Side-chain changes in a minibinder against a Bdellovibrio XRE family regulator

The target was an XRE family transcriptional regulator from an unclassified Bdellovibrio, or possibly one domain of it. Its site was a largely helical surface of aromatic and aliphatic side chains, with some polar and acidic groups. The binder was an 83-residue helical minibinder.

Target sequence: MSSEITTYSDYRDFLQFKYKAAKEKKASFSLQHCANHLKVSKTFVKLVFDKKRNFTFPTLPLVWTLFKLTPTEQMQLTFLFCYTNAENEILRSHFRAVLSELETGKITPPLYATETEVND

Starting binder sequence: MDELVEVILEIIKKYGFDPEVVRMIIEFYARRLGLSPEEVKEIIERIAEKVDKKLWKKIKEEFAEFLEEKKEEEKKKKKKKKK

Computed backbone of the complex, before any changes:
């Protein structure tokens, strides 16, 4: 099983992990390959991996396909991105809670929930 | 709901708009909070007021199927999703 996305505090650390794993499986998986897929420069990809820049929402779906993320992983990554970049403590705490719910799978409601247990 | 809309708009303002990402975020909160189809539609419309008209059209397209599914769930399925 891949590393749990929700355990990271910075989505770029998770992306580095996925990059190393993908490169280990296929040597042609390079920063240039990522740049081509993400439609950004190779330099920008490196700056993001070095935590000096951020991707934006239009790039996230390309990141999802670059690493072939499942729908659950896509949602986890998106909220980890929000957590990483939260500007205030209210948002940061909120996104931390969301990540905890995603880790346990509780966001797959029932189809409804009808109050299964969330309440906070 | 006003707080949720503001959070989403702030995120869009800072990180850019993408209809697929915004759809995922709205779907997450709709499911987590048990929002009705009317509440989801209201959130989408309020976000649309603040984004470019062209992007709003794409949001509506991304959510059309989701809104139909939520309405069917409430009405029991009398009315299946149909064009």
């Amino acid at each position: 099983m891949s590393s749990e996305i929700t355990t990271y505090s910075d989505y770029r650390d998770f992306l580095q992990f996925k990059y190393k794993a993908a490169k280990e499986k296929k040597a042609s998986f390079s920063l240039q390959h990522c740049a081509n897929h993400l439609k950004v420069s190779k330099t920008f990809v490196k700056l993001v991996f070095d935590k000096k820049r951020n991707f934006t929402f239009p790039t996230l779906p390309l990141v999802w396909t670059l690493f072939k993320l499942t729908p659950t992983e896509q949602m986890q990554l998106t909220f980890l991105f929000c957590y990483t970049n939260a500007e205030n403590e209210i948002l940061r705490s909120h996104f931390r809670a969301v990540l905890s719910e995603l880790e346990t799978g509780k966001i797959t409601p029932p189809l409804y929930a009808t109050e299964t247990e969330v309440n906070d | 709901m006003d707080e949720l809309v503001e959070v989403i708009l702030e995120i869009i303002k800072k990180y850019g708009f993408d209809p697929e990402v915004v759809r995922m975020i709205i779907e997450f909160y709709a499911r987590r909070l048990g929002l009705s189809p009317e509440e989801v539609k209201e959130i989408i419309e309020r976000i649309a007021e603040k984004v470019d008209k062209k992007l709003w059209k794409k949001i509506k397209e991304e959510f059309a199927e989701f809104l139909e599914e939520k309405k069917e769930e409430e009405k029991k399925k009398k009315k299946k999703k149909k064009k």

Structures and outcomes alike were computed, so each verdict reflected a prediction and not an assay. Every variant was made from the best design so far, called the parent sequence, and its changes were carried forward only if it improved on that parent.

1. The V7L+L33A variant was predicted to bind more tightly than the starting design and became the parent sequence. In the binder's first helix, Val7 had rested against target Leu91, whereas the longer Leu7 met target His94. Binder position 33 made no consistent contact with either side chain, and binder Arg31 lost target Tyr112. Leucine was the likelier contributor, although the changes were not separated.

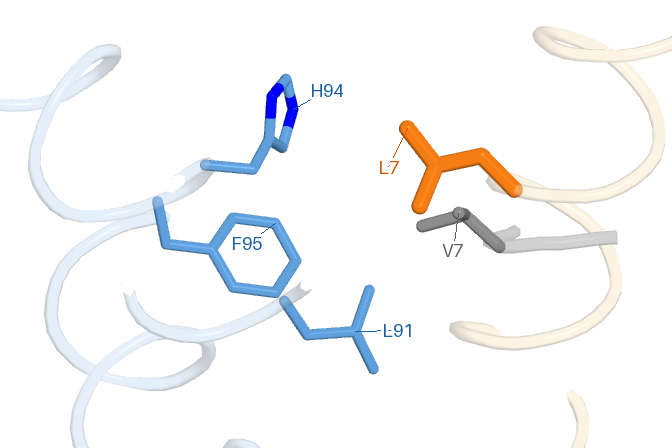
V7L, with the old side chain in gray, the new one in orange, and target Leu91, His94 and Phe95 in blue. These views use one predicted model apiece and draw its polar contacts as dashes; the text counts only contacts that most of the models share.

2. Variant L7I+F17Q+E20Q+R32K was modelled as a poorer binder than the parent sequence. Binder Ile7 only grazed target His94, binder Gln20 kept target Pro61 but lost Trp64, and binder Asp18 lost target Pro61. Binder position 17 stayed marginal, while Lys32 preserved the salt bridge to target Glu101. Several small packing losses may have added up.

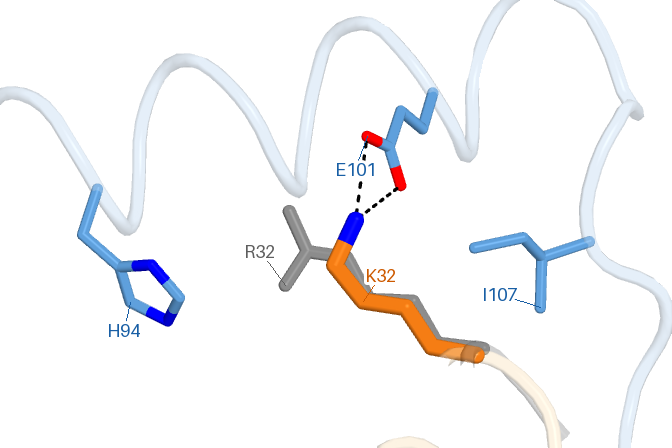
R32K beside target His94, Glu101 and Ile107.

3. Judged against the parent sequence, Y15R+I25S+F28W+R31G greatly diminished predicted binding, and no reliable pose emerged. Binder Tyr15 had lain against target Phe57, Phe81, Cys82 and Asn85, binder Ile25 against target Phe57 and Thr78, and binder Phe28 among target Met75, Phe79, Val98, Leu102 and Ile107. Adding charge, polarity and bulk to these mostly nonpolar contacts probably mattered more than losing the binder's peripheral Arg31.

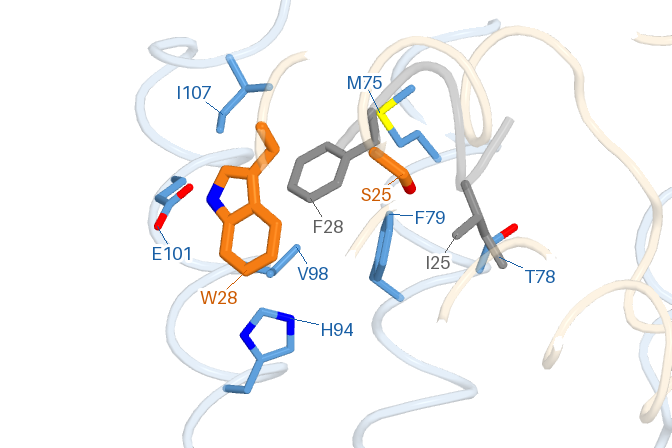
F28W and I25S laid onto the parent's pose, near target Met75, Thr78, Phe79 and Val98.

4. The Y15W+E20I+V21L+F28W variant's computed affinity was lower than that of the parent sequence. Binder Trp15 kept tyrosine's packing partners but lacked its hydrogen bond to the backbone of target Asn85. Binder Trp28 hydrogen-bonded to target Tyr112 but left Val98 and Leu102, and binder Ile20 and Leu21 both lost target Pro61. The pose shifted, suggesting that the larger side chains did not fit the previous arrangement.

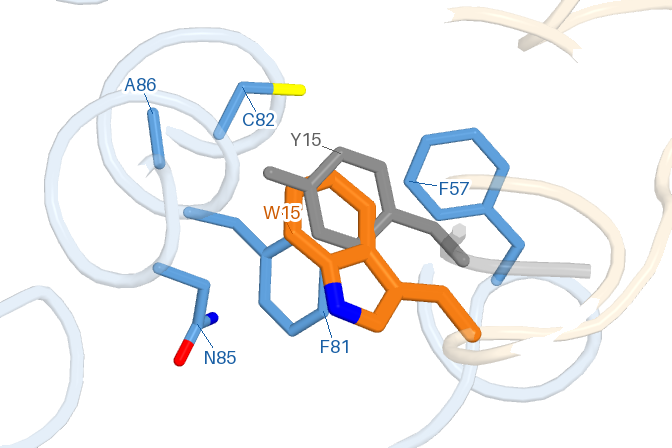
Y15W beside target Phe57, Phe81, Cys82 and Asn85.

5. Benchmarked against the parent sequence, Y15K+E20M+V21M+R31L ranked far lower for predicted binding. The binder could not be placed with confidence, so only the old contacts offered clues. Lysine would have brought a charge beside target Phe57 and Phe81, and methionine at binder position 21 may have crowded the space valine had filled by target Phe57, Pro61 and Trp64.

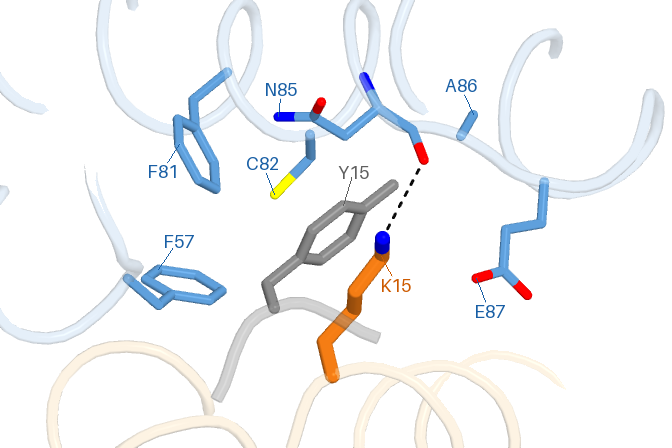
Y15K with target Phe57, Phe81, Asn85 and Glu87.

6. Placed in the parent sequence, K14R+D18F+V21I+R32K seemed strongly unfavorable to modelled binding, leaving the pose uncertain. The changes at binder positions 14 and 32 conserved the charges that had paired with target Glu87 and Glu101. Suspicion therefore fell on the added bulk at binder positions 18 and 21, which had both sat against target Phe57 and Pro61.

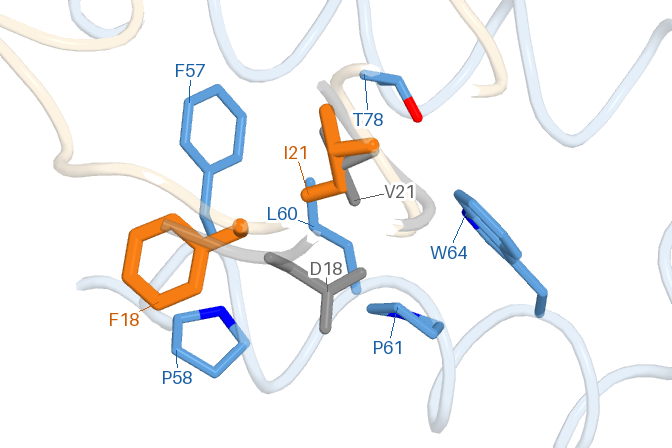
V21I and D18F near target Phe57, Pro58, Pro61 and Trp64.

7. The E10K+M24V variant was predicted to bind more tightly than the parent sequence and replaced it. Binder Lys10 formed a salt bridge with target Glu87, which glutamate could not do. In the binder's second helix, Val24 kept target Trp64 and Met75 but released Gln74, while binder Val21 gained target Leu60 and binder Ile25 gained target Phe79. Charge pairing, closer seating of the helix, or both could have been responsible.

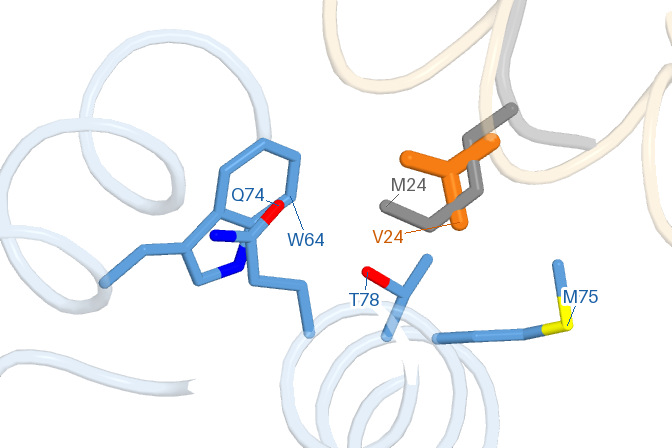
M24V beside target Trp64, Gln74, Met75 and Thr78.

8. Variant K10A+E20Q+F28Q+L35A behaved in the predictions as a severely compromised binder relative to the parent sequence. Binder Ala10 gave up the salt bridge, binder Gln28 retained only target Phe79 and Val98, and the pose moved. Binder Gln20 kept its partners, and position 35 stayed away from the target. Replacing a ring with an amide in nonpolar surroundings plausibly compounded the lost charge pair.

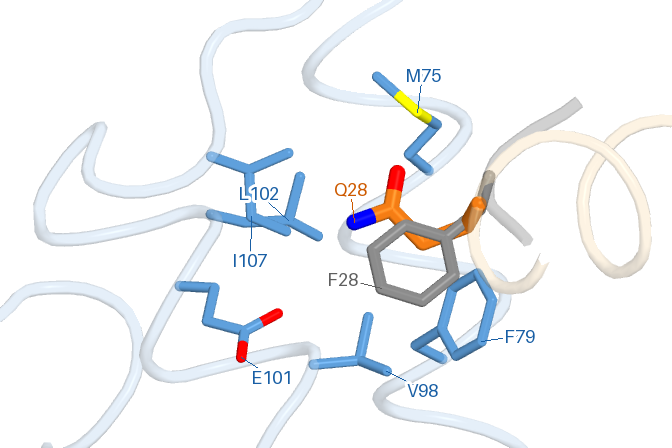
F28Q among target Met75, Phe79, Val98, Leu102 and Ile107.

9. Judged against the parent sequence, K14L+D18S+V21I+L35R conferred much weaker predicted binding. Binder Leu14 could not form lysine's salt bridge with target Glu87, and binder Ser18 lost target Pro58 and Pro61. Binder Ile21 reached target Thr78, but in the altered pose binder Ile25 lost both that residue and target Phe79. Binder Arg35 made no lasting contact. As in variant 6, positions 18 and 21 changed together, so neither could be singled out.

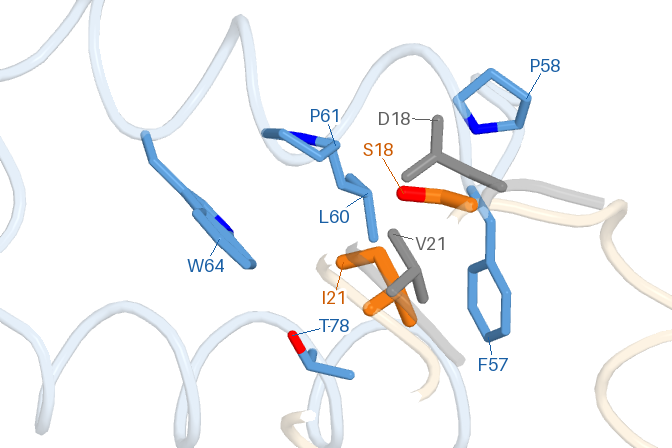
V21I and D18S near target Phe57, Pro61, Trp64 and Thr78.

10. The Y15M+F28Y+P37F+K70Y variant's computed affinity was higher than that of the parent sequence, and its changes were carried forward. Binder Met15 retained tyrosine's packing and the main-chain hydrogen bond with target Phe57, though not the bond to target Asn85. Binder Tyr28 kept phenylalanine's nonpolar partners and added a hydrogen bond to target Glu101, a plausible but unisolated source of the gain. Binder Phe37 and Tyr70 made no stable contacts. Elsewhere, binder Glu27 gained target Met75, and binder Lys14 lost its salt bridge.

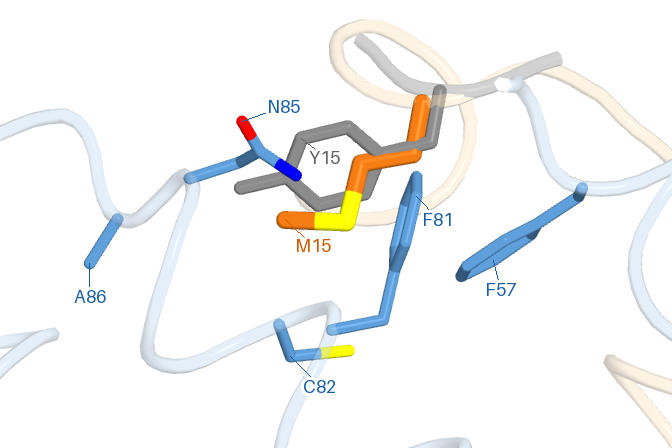
Y15M beside target Phe57, Phe81, Cys82 and Asn85.

11. Benchmarked against the parent sequence, M15R+V24F+I25Y+Y29K ranked far lower for modelled binding and gave no dependable pose. Arginine again put a charge at binder position 15, and rings at positions 24 and 25 may have been too large for the surface around target Trp64 and Thr78. The binder also lost Tyr29, which had packed against target Phe79 and hydrogen-bonded to His94. Any of these could have contributed.

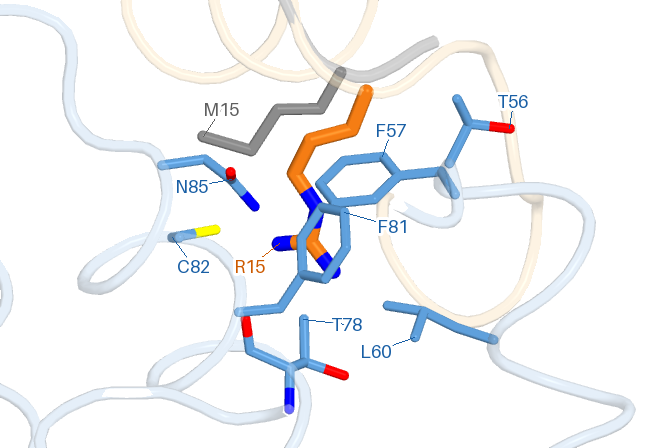
M15R laid onto the parent's pose, near target Phe57, Leu60, Phe81 and Cys82.

12. In the parent sequence, L7K+E73N appeared unfavorable to predicted binding. Binder Leu7 had only brushed target Leu91 and His94 in this parent, whereas Lys7 packed against the histidine and hydrogen-bonded to it. In the binder's fourth helix, Asn73 lost glutamate's contact with target Leu111. That loss, or the cost of partly burying lysine, may have outweighed the new bond.

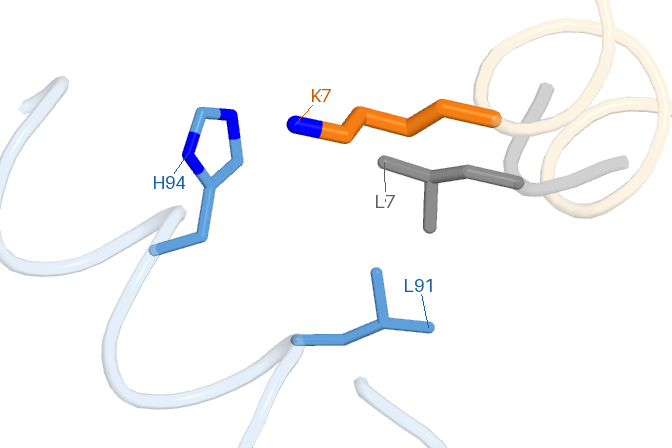
L7K beside target Leu91 and His94.

13. The E20K+E27D variant and the parent sequence were predicted to bind about equally, so the parent was retained. Binder Lys20 still lay against target Pro61 and Trp64, and binder Asp27 against target Met75, suggesting that neither the charge at 20 nor the length at 27 was critical. Binder Lys10 regained a salt bridge to target Glu87 and met Leu91, without evident net benefit.

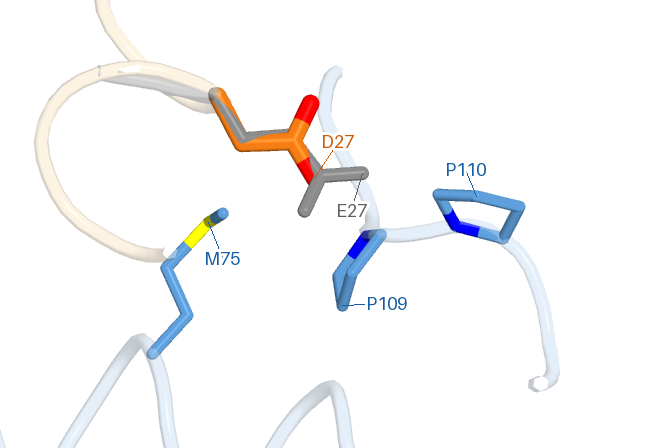
E27D near target Met75, Pro109 and Pro110.

14. Variant K14E+M15Y+F17S+E20K was modelled as a weaker binder than the parent sequence. Binder Glu14 placed a negative charge close to target Glu87, a likely source of repulsion. Binder Tyr15 gained target Phe95 and a hydrogen bond to the backbone of target Cys82, but lost the main-chain bond with target Phe57. Contacts at binder positions 17 and 20 were unchanged.

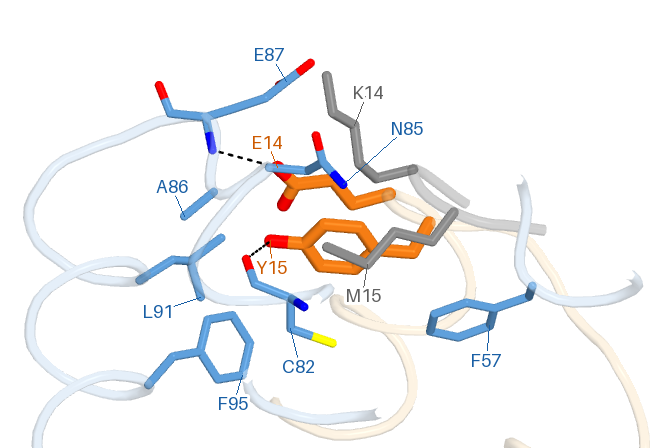
M15Y and K14E with target Phe57, Cys82, Glu87 and Phe95.

15. Judged against the parent sequence, M15F+E20K conferred essentially no change in predicted binding and was not adopted. Binder Phe15 reproduced methionine's packing and main-chain hydrogen bond, Lys20 kept glutamate's partners, and binder Lys10 paired with target Glu87. Since E20K had now appeared in two neutral variants, it probably did not explain the decline in variant 14.

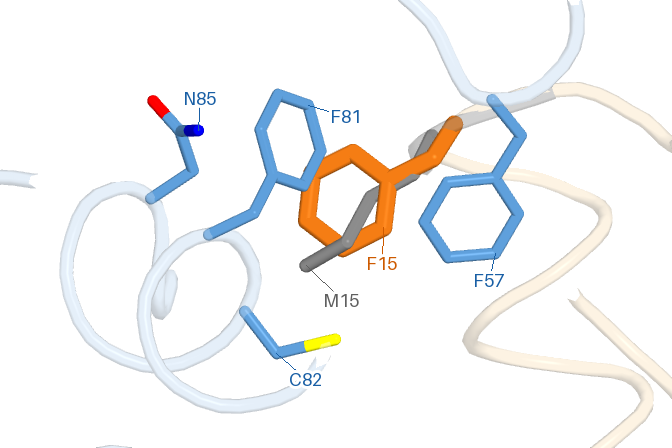
M15F beside target Phe57, Phe81, Cys82 and Asn85.

16. The L7V+R31F variant's expected affinity was lower than that of the parent sequence. Binder Val7 lost leucine's glancing contact with target His94, while binder Phe31 settled against target Pro110, where arginine had only skimmed target Ile107 and Thr108. Target Cys82 exchanged binder Met15 for Ile11, and binder Lys14 and Glu27 gained contacts. These mixed effects did not clearly explain the result.

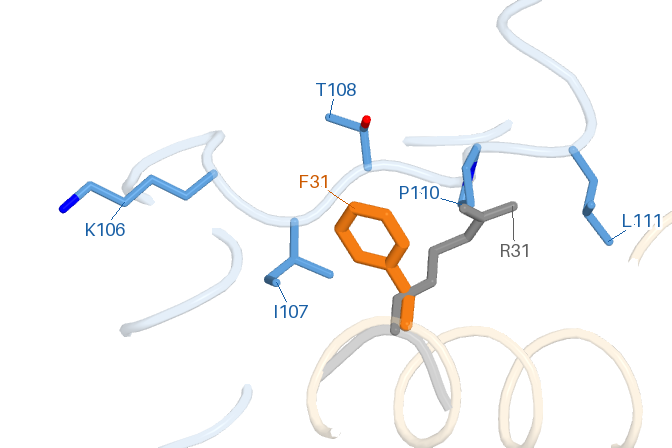
R31F near target Ile107, Thr108 and Pro110.

The best design was variant 10, which carried V7L+E10K+Y15M+M24V+F28Y+L33A+P37F+K70Y and was predicted to bind far better than the starting design, with a confidently modelled interface.

Final binder sequence: MDELVELILKIIKKMGFDPEVVRVIIEYYARRAGLSFEEVKEIIERIAEKVDKKLWKKIKEEFAEFLEEYKEEEKKKKKKKKK

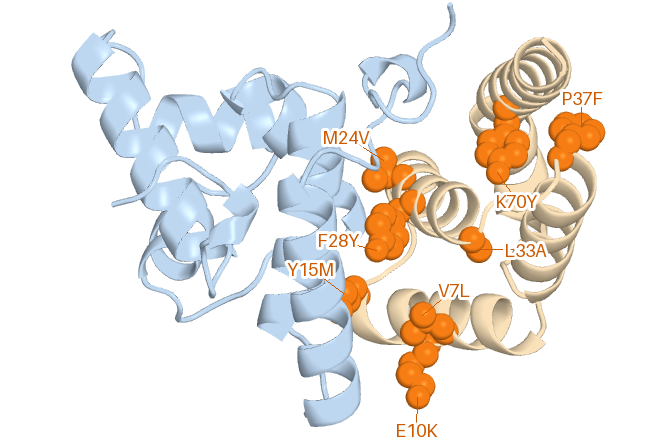
The final complex, with the target in pale blue, the binder in pale orange, and side chains that differ from the start as orange spheres.

Overall, the predictions favored a nonpolar core in which binder Ile11, Met15, Val21 and Ile25 surrounded target Phe57, with a compact Val24 against target Trp64 and Met75. Binder position 15 suited a sizeable uncharged side chain, such as methionine or phenylalanine, with its main-chain hydrogen bond intact. Position 28 suited a single aromatic ring, and tyrosine there also reached target Glu101. Around this core, the favored designs kept binder Asp18 against target Pro58 and Pro61, binder Leu7 and Tyr29 near target His94, and binder Lys10 and Arg32 to complement target Glu87 and Glu101. Binder position 20 accepted either glutamate or lysine.

The predictions disfavored variants with a positive charge at binder position 15, an acid at 14, larger residues at 21, replacements for Asp18 or Ile25, or glutamine or tryptophan at 28. Because every variant combined changes, these preferences remained inferences about individual positions.